# Fitting a minibinder to a YwqK family antitoxin

An arginine sits among the aromatic side chains on the strands of our target, a YwqK family antitoxin from Candidatus Binatus sp. It offers a binder both a positive tip to pair with and a long stem to lean on. Every structure and binding verdict here comes from computation, not from experiment.

The target: MKTVNGQDVKEGPFVIYHDDGSKMLQGEYHDGKQTGEWTRWYDNGQKASVDHYKDGVQDGEHTGWYTDGKIAAIGMYRDGKRDGVWKRWDPQGFKNWEETYKDDKKIS

The starting minibinder, 65 residues long: MSEEEEAVLAEVARLAADAGISVDLSDPDSIRAAVAYLEFNDPDAERLLALYRRELRRIIRRLER

Co-folded model of the target and the binder:
Amino acid sequence: MKTVNGQDVKEGPFVIYHDDGSKMLQGEYHDGKQTGEWTRWYDNGQKASVDHYKDGVQDGEHTGWYTDGKIAAIGMYRDGKRDGVWKRWDPQGFKNWEETYKDDKKIS
Amino acid sequence: MSEEEEAVLAEVARLAADAGISVDLSDPDSIRAAVAYLEFNDPDAERLLALYRRELRRIIRRLER
Repeated sequence: MKTVNGQDVKEGPFVIYHDDGSKMLQGEYHDGKQTGEWTRWYDNGQKASVDHYKDGVQDGEHTGWYTDGKIAAIGMYRDGKRDGVWKRWDPQGFKNWEETYKDDKKIS
Repeated sequence: MSEEEEAVLAEVARLAADAGISVDLSDPDSIRAAVAYLEFNDPDAERLLALYRRELRRIIRRLER
């Protein structure tokens, strides 16, 4: 936490926990905005997502998982929007496919 | 409202803004509608909202009192 223009803003490491004490959300703030790598966990300890932020806006790689730890999605964000080729898996892991995005709109 | 609940509501607000819909975070019916819309239209949002399901139920119950 730091003060900017007489107001406290979030600064540095940030973590929130589920009711059972396991981590729910972890990352870092700079100047009140999410920055760098942010990780989310389900309450069973499995990662739910890893995302990247620049100045509070999603920018960079996204990885998402199902509650059982199987991969669900890999793709890129640019300027807060899904961009480029995303790979997705069904929950059982039997099928995977690619979707292509431009400005958060699936074009294929 | 706890830091946990504030963080969860901030996540809902971000997802709603990204989807181009509005949400009134003081109105439990508005929150329910935004969540339903996001879950139906966006599988990435659906997985993320499932992560917060208990917290959202708790928030909505408190707002209904």

That arginine is target R40, which the binder meets with its first and third helices. Each candidate adds script-chosen mutations to the best design so far. Residues belong to the binder unless marked as the target's.

## L to V at position 48, R to H at position 58

L48 grazes target R40, and R58 forms a salt bridge with target D19. What do shorter side chains do on this third helix?

The candidate ranks lower. V48 rests against target R40, but H58 has no steady partner, so the missing bridge is the likely cost.

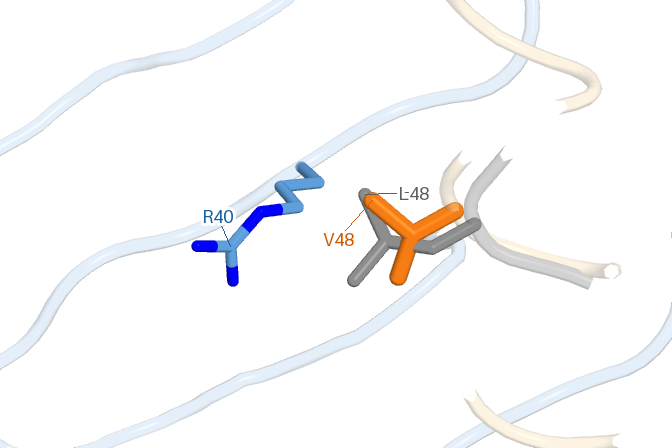
L to V at position 48 beside target R40, with the old side chain gray, the new orange and the target's blue. Each close-up shows one of several predicted models, with close polar atoms joined by dashes; the text follows the consensus of the predictions, so the two can differ.

## E to Y at position 4, D to W at 44, R to I at 47

E4 touches target I16, D44 pairs with target R82 and R88, and R47 lies against target Y66 and A72. How do uncharged replacements fare?

They rank far lower, with no reliable placement on the target. Losing D44's salt bridges may contribute.

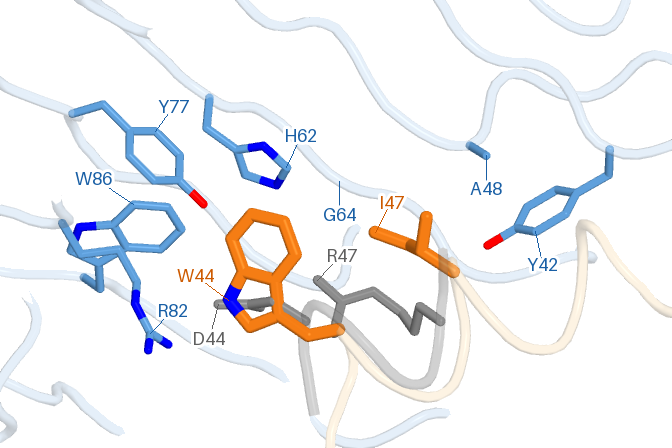
The mutations to W44 and I47, with target Y42, R82 and W86.

## A to R at position 10, D to R at position 18

In the first helix, A10 has no steady contact, while D18 brushes target D104. What happens with arginine at both?

This candidate ranks higher and becomes the best design so far. R10 stays unpaired, but R18 forms a salt bridge with target D104 and a hydrogen bond to target Y77. Facing an acid with a base probably outweighs having target R82 nearby.

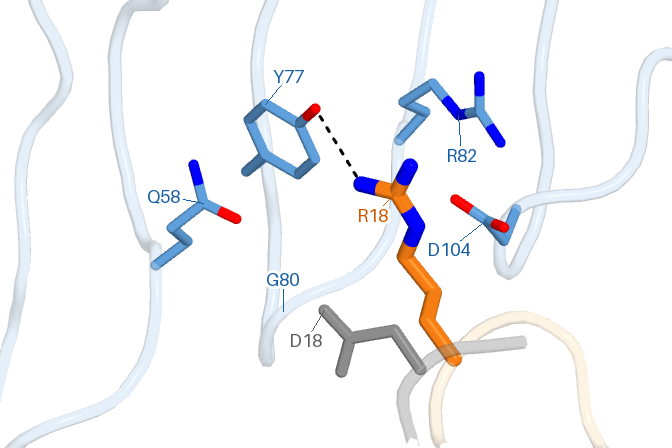
D to R at position 18, with target Y77, R82 and D104.

## R to N at position 47, L to I at position 48

R47 leans on target Y66 and A72, and L48 just reaches target R40. What comes of changing these neighbors?

The result ranks far lower, and its pose is uncertain. Asparagine may be too short to replace arginine's packing, though neither mutation is tested alone.

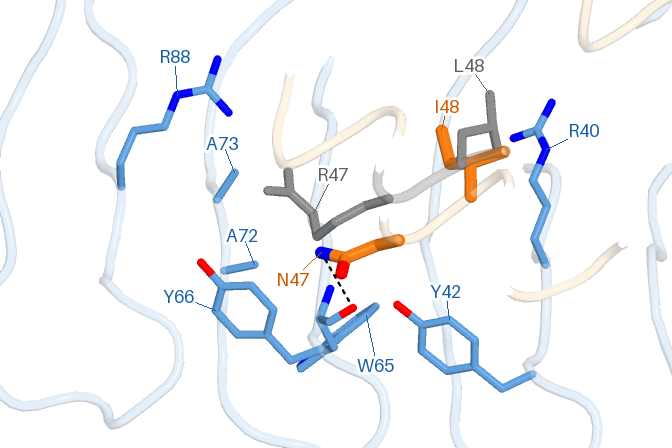
The mutations to N47 and I48, with target R40, Y66 and A72.

## R to K at position 18, R to W at position 54

R18 engages target Y77 and D104, while R54 bridges to target D20 and D43. Can lysine and tryptophan stand in?

Together they rank far lower, with no dependable pose. Lysine keeps its charge, so suspicion falls more on tryptophan, which cannot form salt bridges.

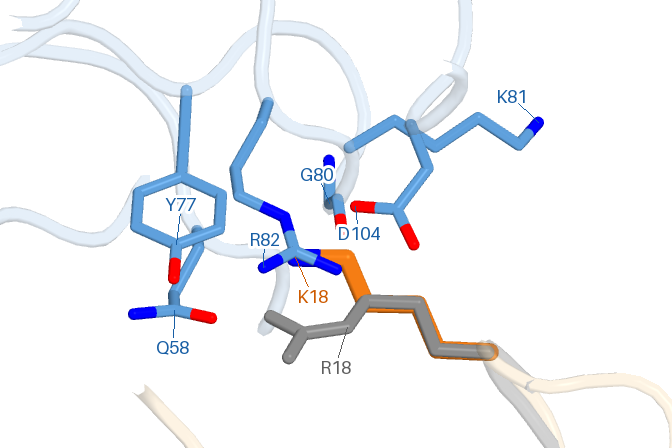
R to K at position 18, overlaid on the earlier pose near target Y77 and D104.

## L to K at position 48, R to N at position 54

L48 skims target R40, and R54 pairs with target D20 and D43. What if the positive charge moves from 54 to 48?

The candidate ranks far lower and cannot be placed reliably. Plausibly, the charge leaves attractive partners only to be repelled by target R40.

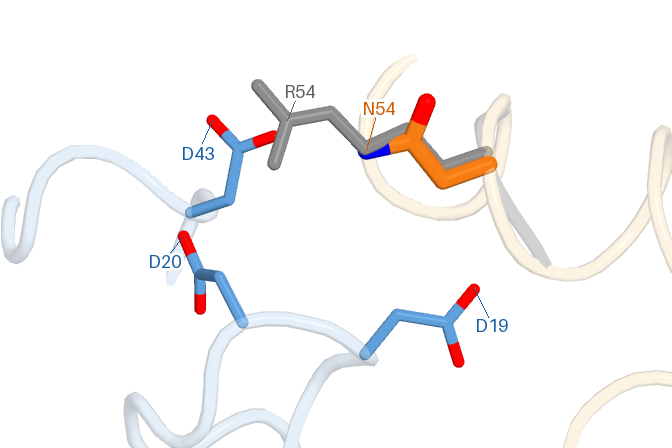
R to N at position 54, overlaid on the earlier pose near target D19, D20 and D43.

## E to R at position 6, A to V at position 7

E6 has no regular partner, and A7 only grazes target L25. Does larger mean better here?

The pair ranks higher and is carried forward. R6 remains free, while V7 settles against target F14 and I16. Covering this hydrophobic patch is the likely gain, even as V8 and E55 lose contacts.

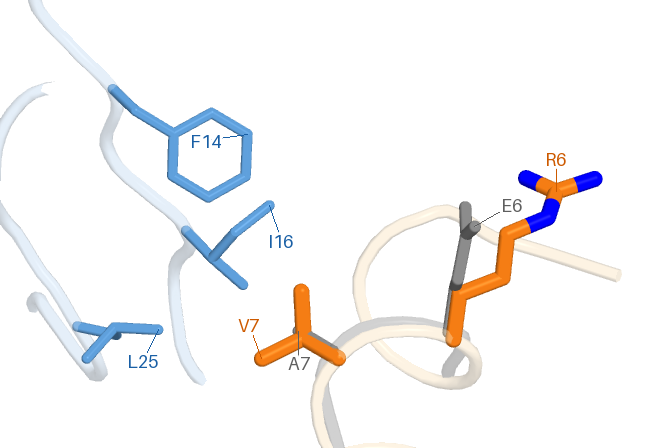
The mutations to V7 and R6, with target F14, I16 and L25.

## P to A at position 28, L to V at position 51

P28, in the second helix, makes no steady target contact, whereas L51 touches target R40, W41, Y42 and A48. How does trimming them turn out?

It ranks higher, and both mutations stay. V51 keeps only target Y42, but V8 regains target M24 and E55 hydrogen-bonds to the backbone of target D19. Valine may let the helices seat differently, or alanine may steady the fold.

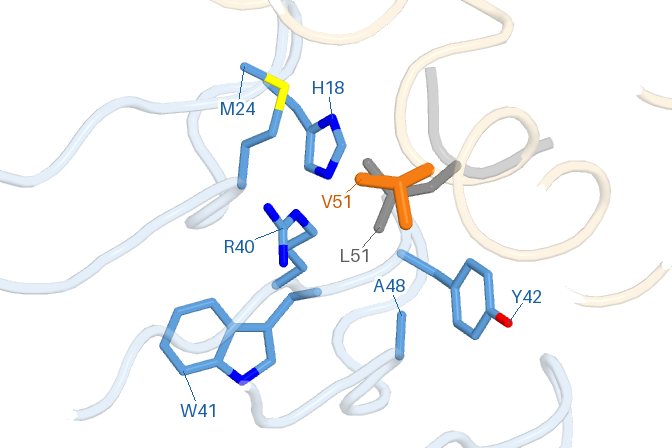
L to V at position 51, with target R40, W41, Y42 and A48.

## E to R at position 4, V to Q at 7, R to W at 54

E4 sits near the like-charged target D19, V7 covers target F14 and I16, and R54 pairs with target D20 and D43. What does replacing all three bring?

The design ranks far lower, without a trustworthy pose. Any relief at position 4 is probably outweighed by lost salt bridges and a polar group on the hydrophobic patch.

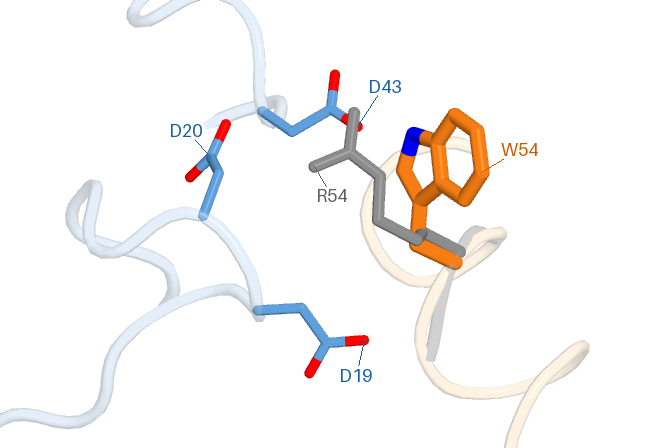
R to W at position 54, overlaid on the earlier pose near target D19, D20 and D43.

## E to Q at position 3, V to M at position 8

E3 pairs with target K10 and touches target F14, while V8 meets target M24. Do two conservative mutations matter?

They rank far lower. Neither new residue holds a contact, and R18 loses its hydrogen bond to target Y77, suggesting that the first helix shifts.

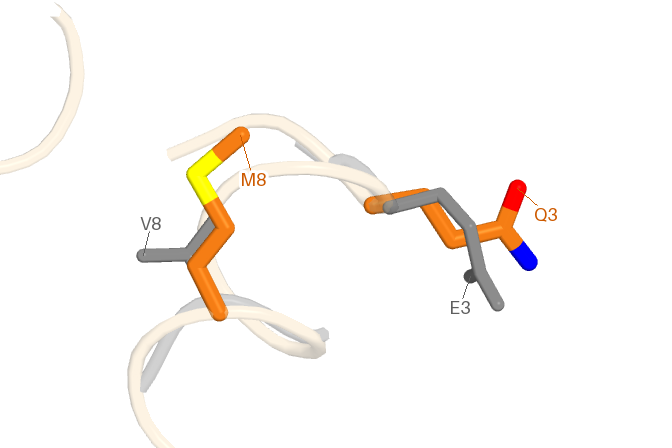
The mutations to Q3 and M8, with the old binder overlaid on the new pose and no target residue close enough to draw.

## R to N at position 14, L to Q at position 48

R14 puts a positive charge near target R40, against which L48 now rests. How do neutral amides compare?

The ranking is about the same, and neither mutation is kept. N14 has no steady partner, and Q48 still lies against target R40, so that contact apparently does not require leucine.

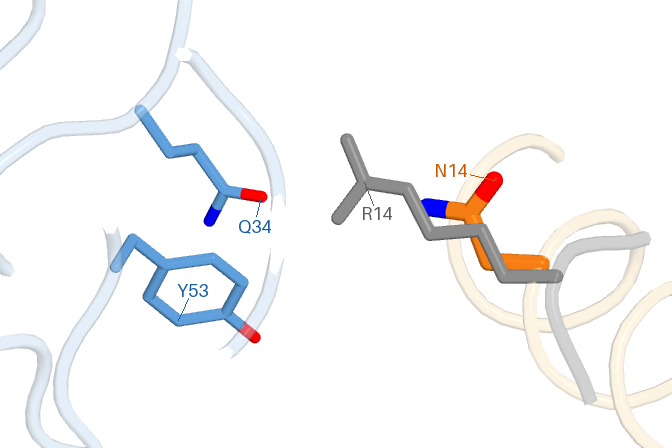
R to N at position 14, with target Q34 and Y53.

## E to R at position 3, R to H at position 54

E3 bridges to target K10, and R54 to target D20 and D43. What follows when both charges change?

This candidate ranks far lower, its placement unresolved. R3 would face another positive charge, and a mostly neutral histidine is probably a poor partner for aspartates.

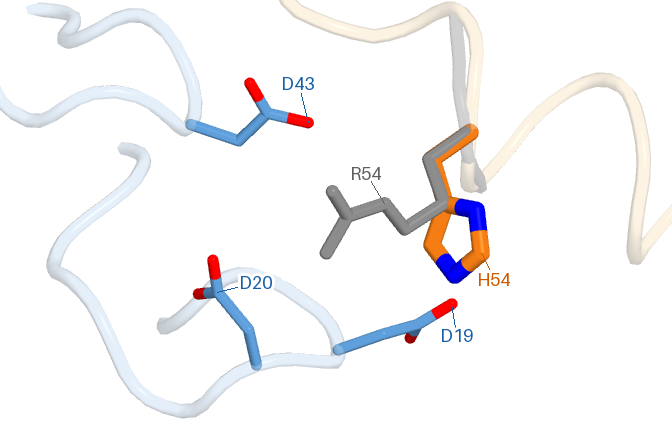
R to H at position 54, overlaid on the earlier pose near target D19, D20 and D43.

## R to V at position 18, D to T at position 42

R18 reaches target Y77 and D104, and D42, in a loop, pairs with target R82. Will small, branched side chains serve?

They rank lower. V18 scarcely reaches target D104, T42 has no lasting contact, and V7 slips off target F14. The lost salt bridges are the likeliest cause.

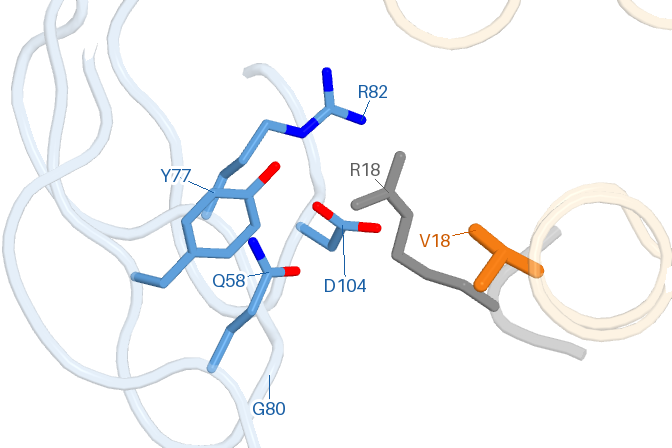
R to V at position 18, with target Y77, R82 and D104.

## E to D at position 4, R to Y at position 54

E4 lies near target D19, while R54 engages target D20 and D43. Where do a shorter acid and an aromatic ring land?

They rank far lower, and no clear pose emerges. D4 retains the negative charge, while tyrosine presumably gives up the attraction to the target's aspartates.

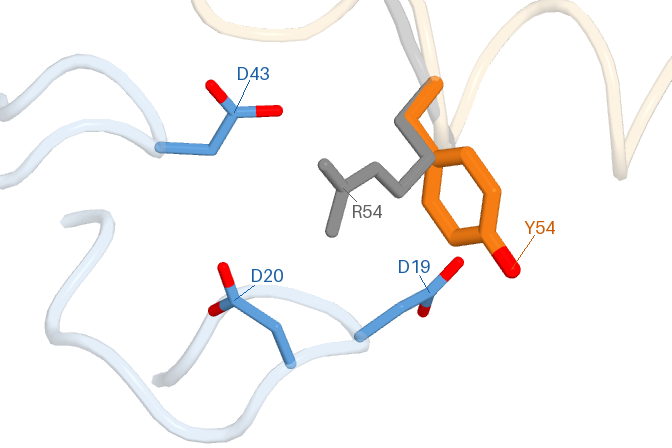
R to Y at position 54, overlaid on the earlier pose near target D19, D20 and D43.

## E to A at position 4, R to V at position 54

What if those same residues, E4 by target D19 and R54 by target D20 and D43, become small and nonpolar?

Again the candidate ranks far lower, with an uncertain pose. Removing the acid at position 4 seemingly cannot make up for losing the arginine.

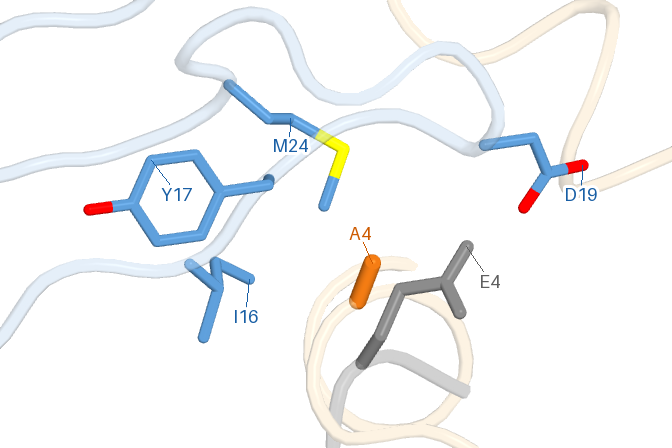
E to A at position 4, overlaid on the earlier pose near target I16, D19 and M24.

## E to Y at position 3, A to W at position 50

E3 contacts target K10 and F14, and A50 lightly touches target Y42. How do new rings fare beside the target's own?

They rank far lower and yield no convincing pose. Tyrosine forfeits a salt bridge, and tryptophan may be too bulky for its spot.

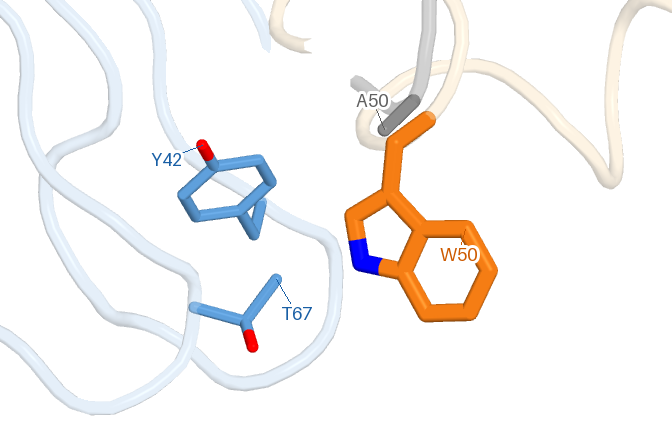
A to W at position 50, overlaid on the earlier pose near target Y42 and T67.

## E to D at position 3, A to S at 50, V to L at 51

E3 meets target K10 and F14, while A50 brushes target Y42 and V51 rests on it. What do three modest changes add up to?

The combination ranks far lower. D3 merely grazes target I16, S50 still brushes target Y42, and L51 touches target R40 and Y42. Aspartate may be too short for the bridge, and restoring leucine may undo an earlier gain.

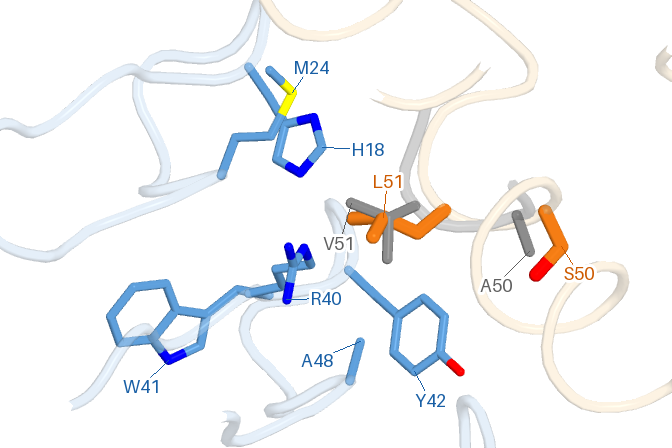
The mutations to L51 and S50, with target R40, W41 and Y42.

## E to R at position 11, A to P at position 50

E11 forms a salt bridge with target R40, and A50 sits at the edge of target Y42. What is the effect of a charge reversal plus a proline?

The candidate ranks far lower and lacks a reliable pose. R11 probably repels target R40, and proline may distort the third helix at this point.

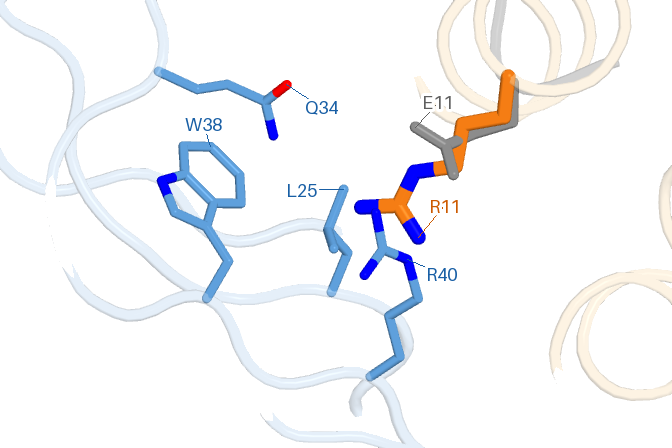
E to R at position 11, overlaid on the earlier pose near target Q34, W38 and R40.

## E to T at position 4, L to I at 48, E to P at 55

E4 and E55 both lie near the acidic target D19, with E55 hydrogen-bonding to its backbone and to target H18. L48 leans on target R40. How does this trio fare?

It ranks higher and is kept. T4 nestles against target I16 and M24, P55 also meets target M24, and I48 stays on target R40. R54 gains a bridge to target D19 while losing the one to target D43. Clearing two acids from an acidic neighborhood plausibly helps, though no single mutation can take the credit.

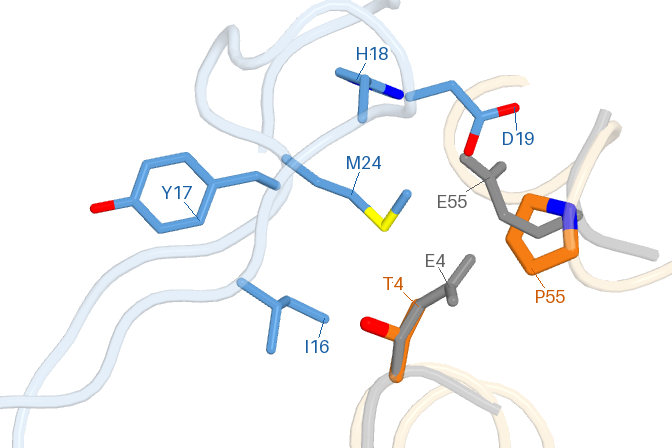
E to P at position 55 and E to T at position 4, with target I16, H18, D19 and M24.

## What this target wants from a binder

That last candidate is the best overall, ranking far higher than the start, with a confidently predicted interface.

Its sequence: MSETERVVLREVARLAARAGISVDLSDADSIRAAVAYLEFNDPDAERILAVYRRPLRRIIRRLER

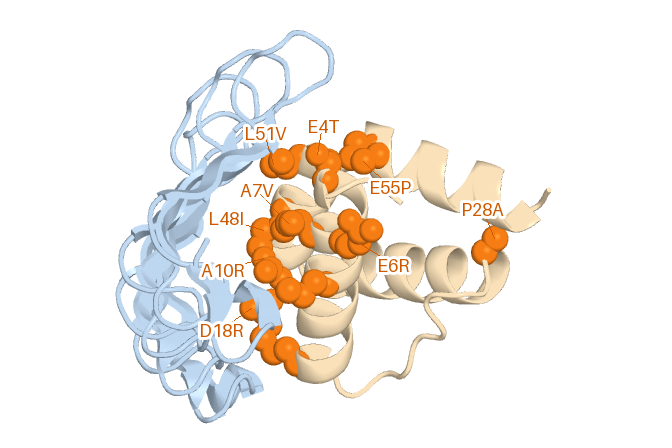
The whole final complex, with the target pale blue, the binder pale orange and side chains that differ from the start as orange spheres.

The predictions favor charges matched to each part of the site. Acids suit position 11, opposite target R40, and positions 42 and 44, by target R82 and R88. Arginine suits position 18, reaching target Y77 and D104, and positions 54 and 58, by the acidic loop around target D19.

For packing, they favor compact side chains: T4 and V7 on the patch formed by target F14, I16 and M24, P55 on target M24, and A50 and V51 on target Y42. Y52 adds a hydrogen bond to target R40, while position 48 appears to accept leucine, isoleucine or glutamine against that arginine.

The predictions disfavor new positive charges facing target R40, bulk at position 50, and trading salt bridges for hydrophobic groups. Every candidate that replaces E3 or R54 ranks far lower, so both look worth keeping. Because mutations always arrive in groups, each of these preferences remains an inference.